Q: Which surface of the target does the binder cover?

A: The binder, an antibody Fv, covers two helical stretches and a neighboring loop of a TetR family transcriptional regulator from Actinomycetota. Nothing here is measured; structures and outcomes alike are computed predictions.

Q: The target sequence is: MLLAHALALAEARSAVAALADAANTEAASIEYERVLLQLDWLHHGIAPGITPPPQEARDVLFGIAETAIVTLGGFGVDPLELELVQDMLLAARESDRS

The starting design is: VH: QVQLQESGPGLVKPSETLSLTCTVSGFSSGSYFDHWVRQAPGKGLEWLGVIDNDLLISYNTPFTSRLTISVDTSKNQFSLKLSSVTAADTAVYYCARTIPPLSQHWGQGTLVTVSS VL: EIVLTQSPDFQSVTPKEKVTITCRASQSVIFNLHWYQQKPDQSPKLLIKHIRFLESGIPSRFSGSGSGTDFTLTINSLEAEDAATYYCQQTQDNPVTFGQGTKLEIK

This is the structural model for those sequences.
């Protein structure tokens, strides 16, 4: 894995983990955890360690997660699989807004 | 609170090896990416290379034959060796650690002069 | 290698005015374009990550915009402490590269 790819994956995973920790409900938290599992599945279990979550606004964390997930497309991750991850991330966010 | 400090000789003779160490404190776990960046006097920033916590390394292309980045995890240190230096390698050398998703920490920088 | 070209190289500005600095990438960096501030005799400081997200502690007068290859750093109502050199950086592809820098001075 290229270092730029490893960075993008670490940013996506750490931002999504922080969103799961900050979620308003357990249901929303579980939806964010499913995004993490999908990212890990797409990378064949190669999962950089997660740093303790930052204290940031959820909108900022979502933007970082979204950007990092889009970036993975530049490293040979299947575009249709990435679209699924993006849809799952959006659904988790909509669940957390209610 | 993550802190980085560069250390090493401030003066290196031409054709010798420039050697610097970055000591990291205040960090315990997770993903991180350790960078070396330099800045010649009055010039811009030049990225030299990066090593991650899984020991993956990437070097800037002009430096691939002269540059070695290494880690001593027992001392929380990462190091730079640049061989066959010339006056063009005179610069302030910075170490930095990026910790996804948002954290970034820089050392103060250390001037290394290549001179007879 | 992705080349970042900043404009202008140097700008002398009056306090309270709006300042715009541009960065153009030789190929798309998607969203992996970041902005740094470096004051004299200091290490670089990350201002903005991923085009538009301000780092913690950065004043709201700083903002970023752009997409693909054309990016802008804006300082709304410049303050004296903003006198510094500003760099864009891309992390889309290795090697990581910086723009050549834009030096801002106060008139």
């Amino acid at each position: 894995m290229l270092l730029a790819h490893a960075l993008a994956l670490a940013e996506a995973r750490s931002a999504v983990a922080a969103l799961a920790d900050a979620a308003n409900t357990e249901a929303a938290s579980i939806e964010y955890e499913r995004v993490l599992l999908q990212l890990d599945w797409l990378h064949h279990g190669i999962a950089p360690g997660i740093t303790p979550p930052p204290q940031e606004a959820r909108d900022v964390l979502f933007g970082i997660a979204e950007t990092a997930i889009v970036t993975l497309g530049g490293f040979g991750v299947d575009p249709l699989e990435l679209e699924l991850v993006q849809d799952m991330l959006l659904a988790a966010r909509e669940s957390d807004r209610s | 609170q993550v802190q980085l400090q560069e250390s090493g000789p401030g003066l290196v003779k031409p054709s010798e090896t420039l050697s610097l160490t970055c000591t990291v404190s205040g960090f315990s776990s997770g993903s991180y990416f350790d960078h070396w960046v330099r800045q010649a006097p009055g010039k811009g920033l030049e990225w030299l290379g990066v090593i991650d916590n899984d020991l993956l390394i990437s070097y800037n292309t002009p430096f691939t034959s002269r540059l070695t980045i290494s880690v001593d995890t027992s001392k929380n240190q990462f190091s730079l060796k640049l061989s066959s230096v010339t006056a063009a390698d005179t610069a302030v050398y910075y170490c930095a650690r990026t910790i996804p998703p948002l954290s970034q920490h820089w050392g103060q920088g250390t001037l290394v002069t290549v001179s007879s | 290698e992705i080349v970042l070209t900043q404009s202008p190289d140097f700008q002398s500005v009056t306090p309270k005015e709006k300042v715009t600095i541009t960065c153009r990438a030789s190929q798309s960096v998607i969203f992996n374009l970041h902005w740094y501030q470096q004051k004299p005799d200091q290490s670089p400081k990350l201002l903005i990550k991923h085009i538009r997200f301000l780092e913690s502690g950065i004043p709201s007068r700083f903002s970023g915009s752009g997409s693909g290859t054309d990016f802008t750093l804006t300082i709304n109502s410049l303050e004296a402490e903003d006198a510094a050199t500003y760099y864009c950086q891309q992390t889309q592809d290795n090697p990581v590269t910086f723009g050549q820098g834009t030096k801002l001075e106060i008139k």

How are residues identified?

A: Numbering runs sequentially along each chain, without an antibody numbering scheme. Binder residues are called heavy or light.

Q: Does swapping heavy Ser31 to Arg together with heavy Pro100 to Ser weaken or strengthen the association?

A: It greatly weakens the predicted association. Heavy Ser31 hydrogen bonds to the backbone of target Gly49, and heavy Pro100 rests against target Ala10 and Glu11. The variant has no reliable placement, and neither swap can be blamed alone. The starting design remains the baseline, meaning the best so far.

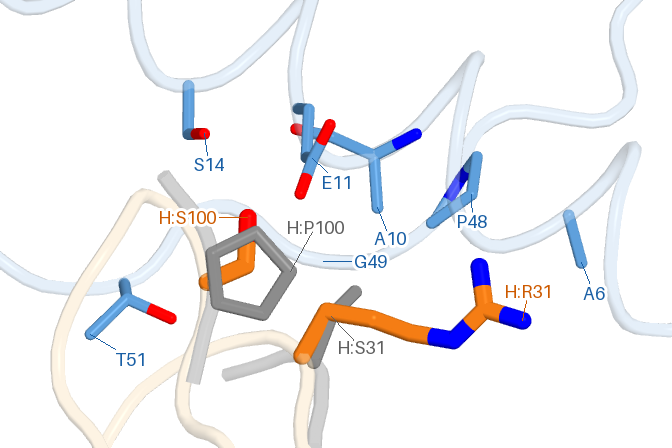
Heavy Ser31 to Arg and Pro100 to Ser are overlaid on the earlier pose, with old side chains gray, new ones orange and target residues, including Ala10, Glu11 and Gly49, blue. Each close-up shows one of several predicted models, with close polar atoms joined by dashes; only those that persist from model to model count as bonds in the text.

Q: How does light Lys49 to Asn stack up against the baseline?

A: Far behind it in predicted binding, so it is dropped. This framework lysine forms a salt bridge with target Glu11. The variant's pose is uncertain, but a shorter, neutral asparagine presumably cannot replace that pairing of charges.

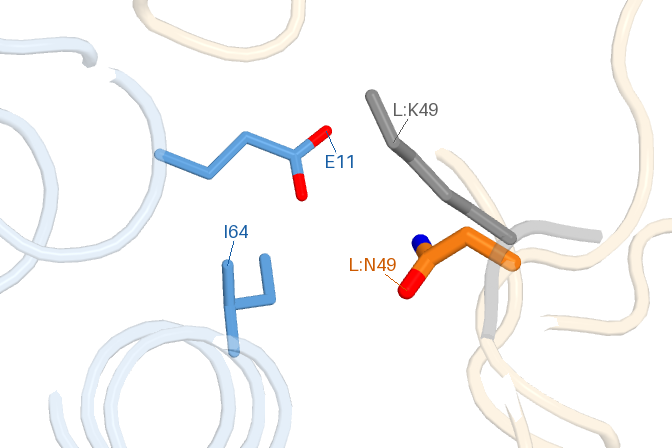
Light Lys49 to Asn is overlaid on the earlier pose beside target Glu11 and Ile64.

Q: Does heavy Phe33 to Tyr reduce binding?

A: Yes, predicted binding falls sharply, and Phe stays. This CDR-H1 ring lies against target Leu3, Ala6, Leu7 and Ala10. Tyrosine's added hydroxyl may be hard to accommodate in that nonpolar patch, though there is no dependable pose to confirm it.

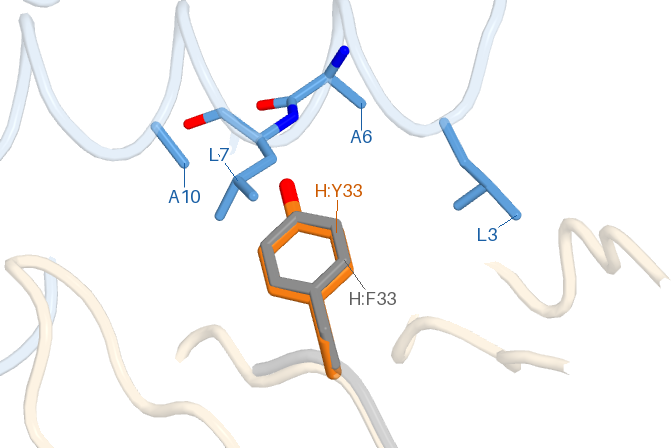
Heavy Phe33 to Tyr is overlaid on the earlier pose among target Leu3, Ala6, Leu7 and Ala10.

Q: Does light Lys49 to His enhance binding?

A: No, it greatly reduces modelled binding and leaves the placement unresolved. Histidine is shorter than lysine and mostly uncharged at neutral pH. Together with the asparagine result, this suggests that target Glu11 needs a long, positive partner. Lys stays.

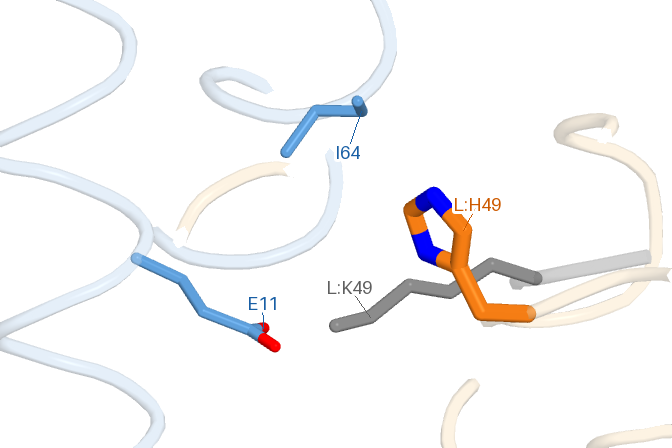
Light Lys49 to His is overlaid on the earlier pose near target Glu11 and Ile64.

Q: Tell me whether the heavy Ser31 to Val variant gains or loses affinity.

A: It loses predicted affinity and is set aside. In CDR-H1, the serine bonds to target Gly49 through both backbone and side chain. Valine's contacts are uncertain, but it lacks the hydroxyl, and its branching may hinder a close approach to the loop.

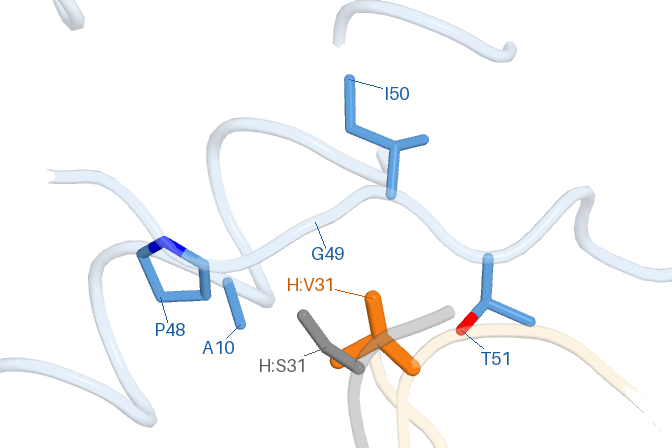
Heavy Ser31 to Val is shown by target Pro48, Gly49, Ile50 and Thr51.

Q: If we swap heavy Ile99 to Ser and heavy Leu102 to His, does the binder hold on any differently?

A: Yes, its predicted hold is much weaker, so neither is kept. In CDR-H3, Ile99 touches target Thr51, while Leu102 meets target Glu56 and Ile64. Losing nonpolar packing is a plausible cause, but the step gives no trustworthy pose and does not separate the swaps.

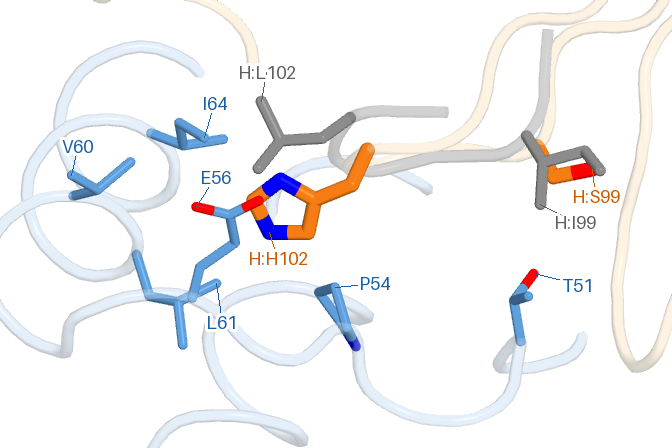
Heavy Ile99 to Ser and Leu102 to His are overlaid on the earlier pose near target Thr51, Glu56 and Ile64.

Q: Does light Gln92 to Leu weaken or strengthen the association?

A: It strengthens it in the prediction and enters the baseline. At this CDR-L3 position, both residues only graze target Ala4, Thr71 and Phe75. Leucine may suit those largely nonpolar neighbors, but the contacts themselves do not explain the gain.

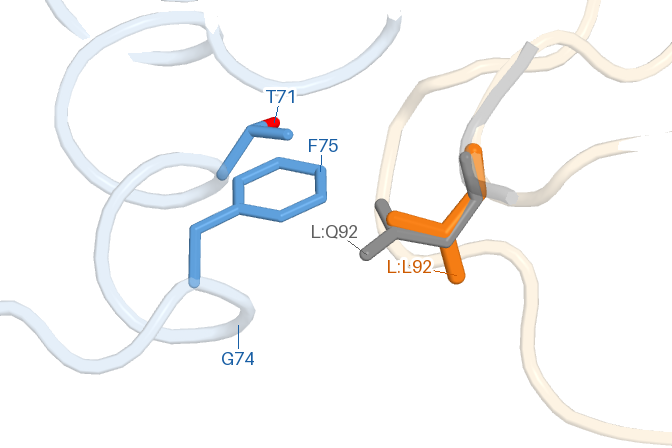
Light Gln92 to Leu is shown with target Thr71, Gly74 and Phe75.

Q: How does light Asn32 to Tyr compare with that baseline?

A: It falls far behind in computed binding and is discarded. The CDR-L1 asparagine hydrogen bonds to target Thr71. A much larger tyrosine could crowd the helix, although the variant cannot be placed with confidence.

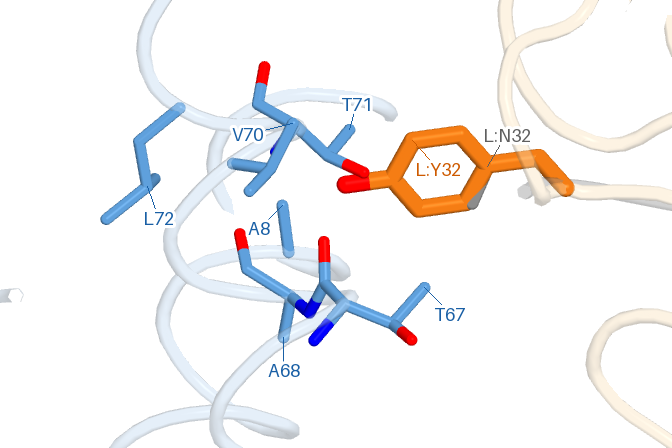
Light Asn32 to Tyr is overlaid on the earlier pose near target Thr67, Ala68 and Thr71.

Q: Does light Asn94 to Asp reduce binding?

A: No, it increases predicted binding and is carried forward. The CDR-L3 asparagine skims target Leu3 and Ala4, and aspartate also brushes Leu2. Elsewhere, light Thr91 gains packing against target Leu7, while heavy Leu56 eases off target Leu3. No salt bridge appears for the new charge, so the cause is unclear.

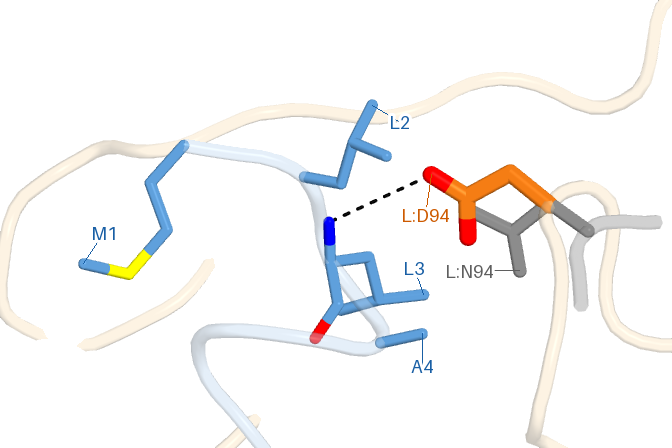
Light Asn94 to Asp is shown beside target Met1, Leu2, Leu3 and Ala4.

Q: Does heavy Ile99 to His enhance binding?

A: No, expected binding drops steeply, so Ile stays. Histidine still lies against target Thr51, but light Thr91 loses its packing with target Leu7. A flat, polar ring may fit here less well than a branched hydrocarbon, even with the same neighbor.

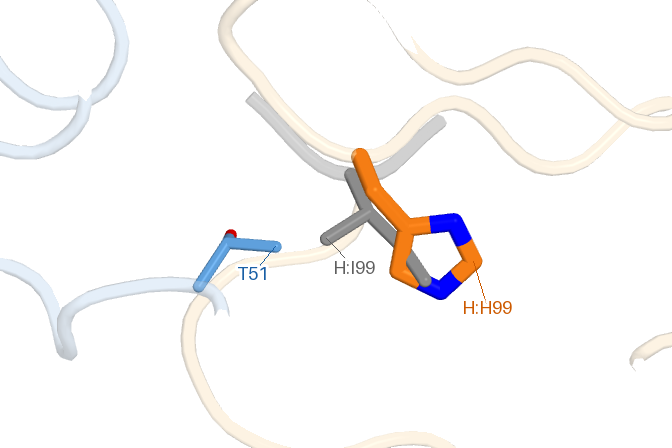
Heavy Ile99 to His is shown against target Thr51.

Q: Does the heavy Leu56 to Met variant gain or lose affinity?

A: Neither; predicted affinity is about the same, and the baseline stands. The CDR-H2 leucine has only glancing contact with target Met1, Leu3 and Ala6. Methionine settles against Leu3, but packing between light Thr91 and target Leu7 is lost, perhaps offsetting that.

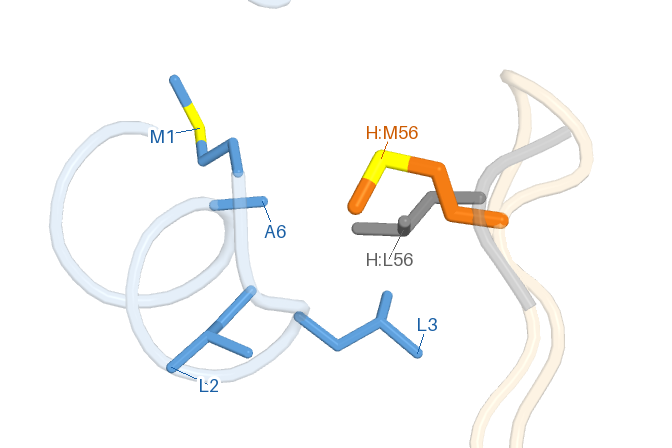
Heavy Leu56 to Met is shown near target Met1, Leu3 and Ala6.

Q: If we swap light Asp94 to Phe, does the binder hold on any differently?

A: Yes, it is predicted to hold on better, making this the baseline. Where aspartate hardly reaches the target, phenylalanine presses against its Leu3 and Ala4. Heavy Asp52 and Leu56 also pick up target Leu3, while heavy Phe33 gives up target Ala6 and Ala10, and light Thr91 loosens from target Leu7. Covering the nonpolar start of the helix with a ring probably outweighs those losses.

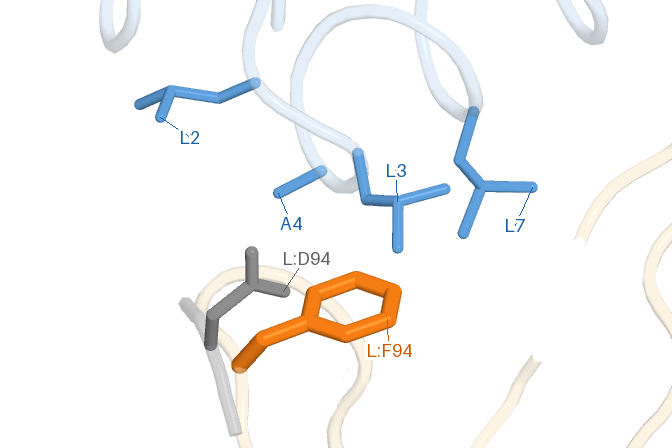
Light Asp94 to Phe is shown with target Leu2, Leu3, Ala4 and Leu7.

Q: Does light Thr91 to Leu weaken or strengthen the association?

A: It weakens the modelled association, so Thr stays. Leucine at this CDR-L3 position packs against target Leu7, which threonine only brushes, but the salt bridge between light Lys49 and target Glu11 disappears. The extra bulk may shift the binder at the expense of a more valuable interaction.

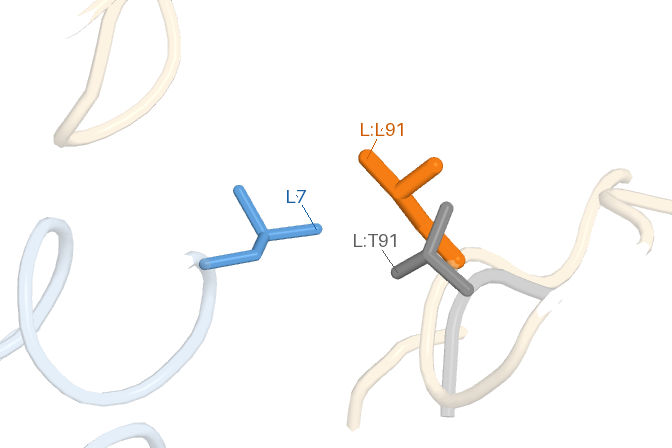
Light Thr91 to Leu is shown beside target Leu7.

Q: How does light Phe53 to Leu stack up against the baseline?

A: Roughly level in predicted binding, and Phe is retained. The CDR-L2 ring covers target Val60, Gly63 and Ile64. Leucine keeps Gly63 and Ile64, and heavy Pro101 gains contact with Ile64, suggesting that a smaller nonpolar side chain suffices.

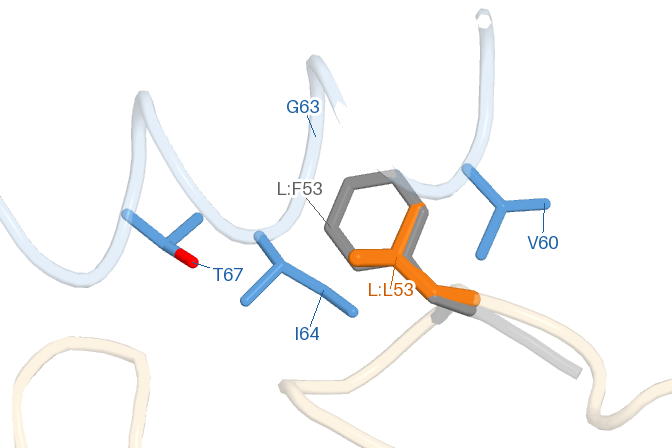
Light Phe53 to Leu is shown near target Val60, Gly63, Ile64 and Thr67.

Q: Does heavy Leu102 to Asn, combined with light Glu55 to Gln, reduce binding?

A: No, the pair increases predicted binding, and both swaps are kept. Heavy Asn102 retains leucine's contact with target Ile64 but not with Glu56. Light position 55, in CDR-L2, has no consistent target contact before or after. Light Asn32 loses its hydrogen bond to target Thr71, and light His50 and Phe53 lose packing with target Ile64. These losses do not explain the gain, and neither swap can take the credit alone.

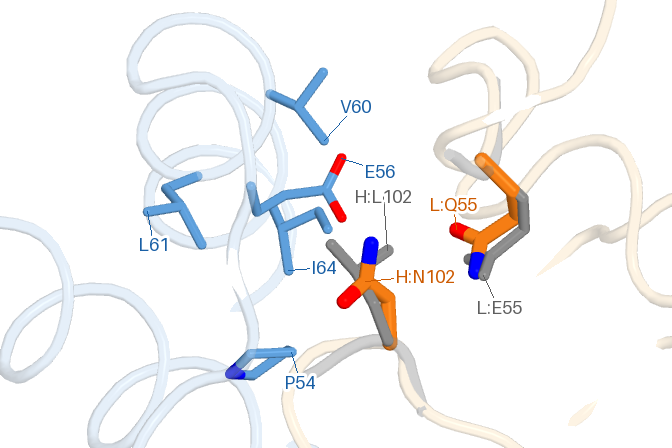
Heavy Leu102 to Asn and light Glu55 to Gln are shown with target Pro54, Glu56 and Ile64.

Q: Which design is best overall?

A: The one from that step, with predicted binding far better than at the start and a confidently modelled interface. It carries heavy Leu102 to Asn, plus light Glu55 to Gln, Gln92 to Leu and Asn94 to Phe, the last by way of Asp.

Its sequence is: VH: QVQLQESGPGLVKPSETLSLTCTVSGFSSGSYFDHWVRQAPGKGLEWLGVIDNDLLISYNTPFTSRLTISVDTSKNQFSLKLSSVTAADTAVYYCARTIPPNSQHWGQGTLVTVSS VL: EIVLTQSPDFQSVTPKEKVTITCRASQSVIFNLHWYQQKPDQSPKLLIKHIRFLQSGIPSRFSGSGSGTDFTLTINSLEAEDAATYYCQQTLDFPVTFGQGTKLEIK

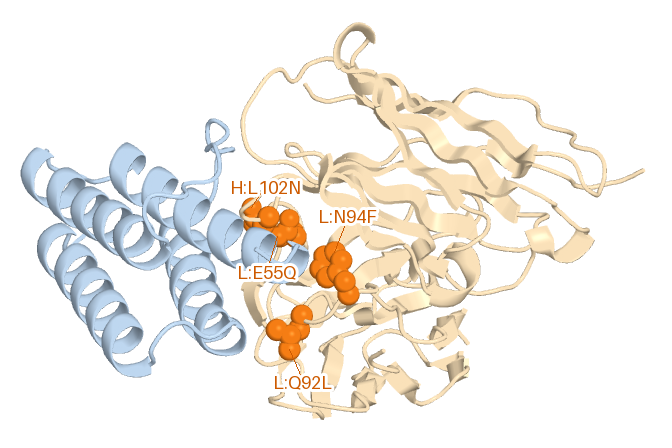
The final complex shows the target in pale blue and the binder in pale orange, with side chains that differ from the start as orange spheres.

Q: What does this target want from a binder?

A: The predictions favor nonpolar cover for target Leu3, Ala4 and Leu7, supplied by heavy Phe33 and light Phe94, with light Leu92 against target Phe75. They favor a long, positive light Lys49 for target Glu11, which light His50 also hydrogen bonds. Along the target loop, they favor small, hydrogen-bonding heavy Ser31 at Gly49 and aliphatic heavy Ile99 at Thr51. Heavy Pro100 and Pro101 and light Phe31 add packing against the helices. Heavy position 56 accepts Leu or Met, and light position 53 accepts Phe or Leu, while heavy Asn102 and light Gln55 are supported only as a pair.

The predictions disfavor Tyr at heavy 33 or light 32, Val at heavy 31, His at heavy 99, and Asn or His at light 49. They also disfavor Leu at light 91, where added packing comes with the loss of the salt bridge to target Glu11.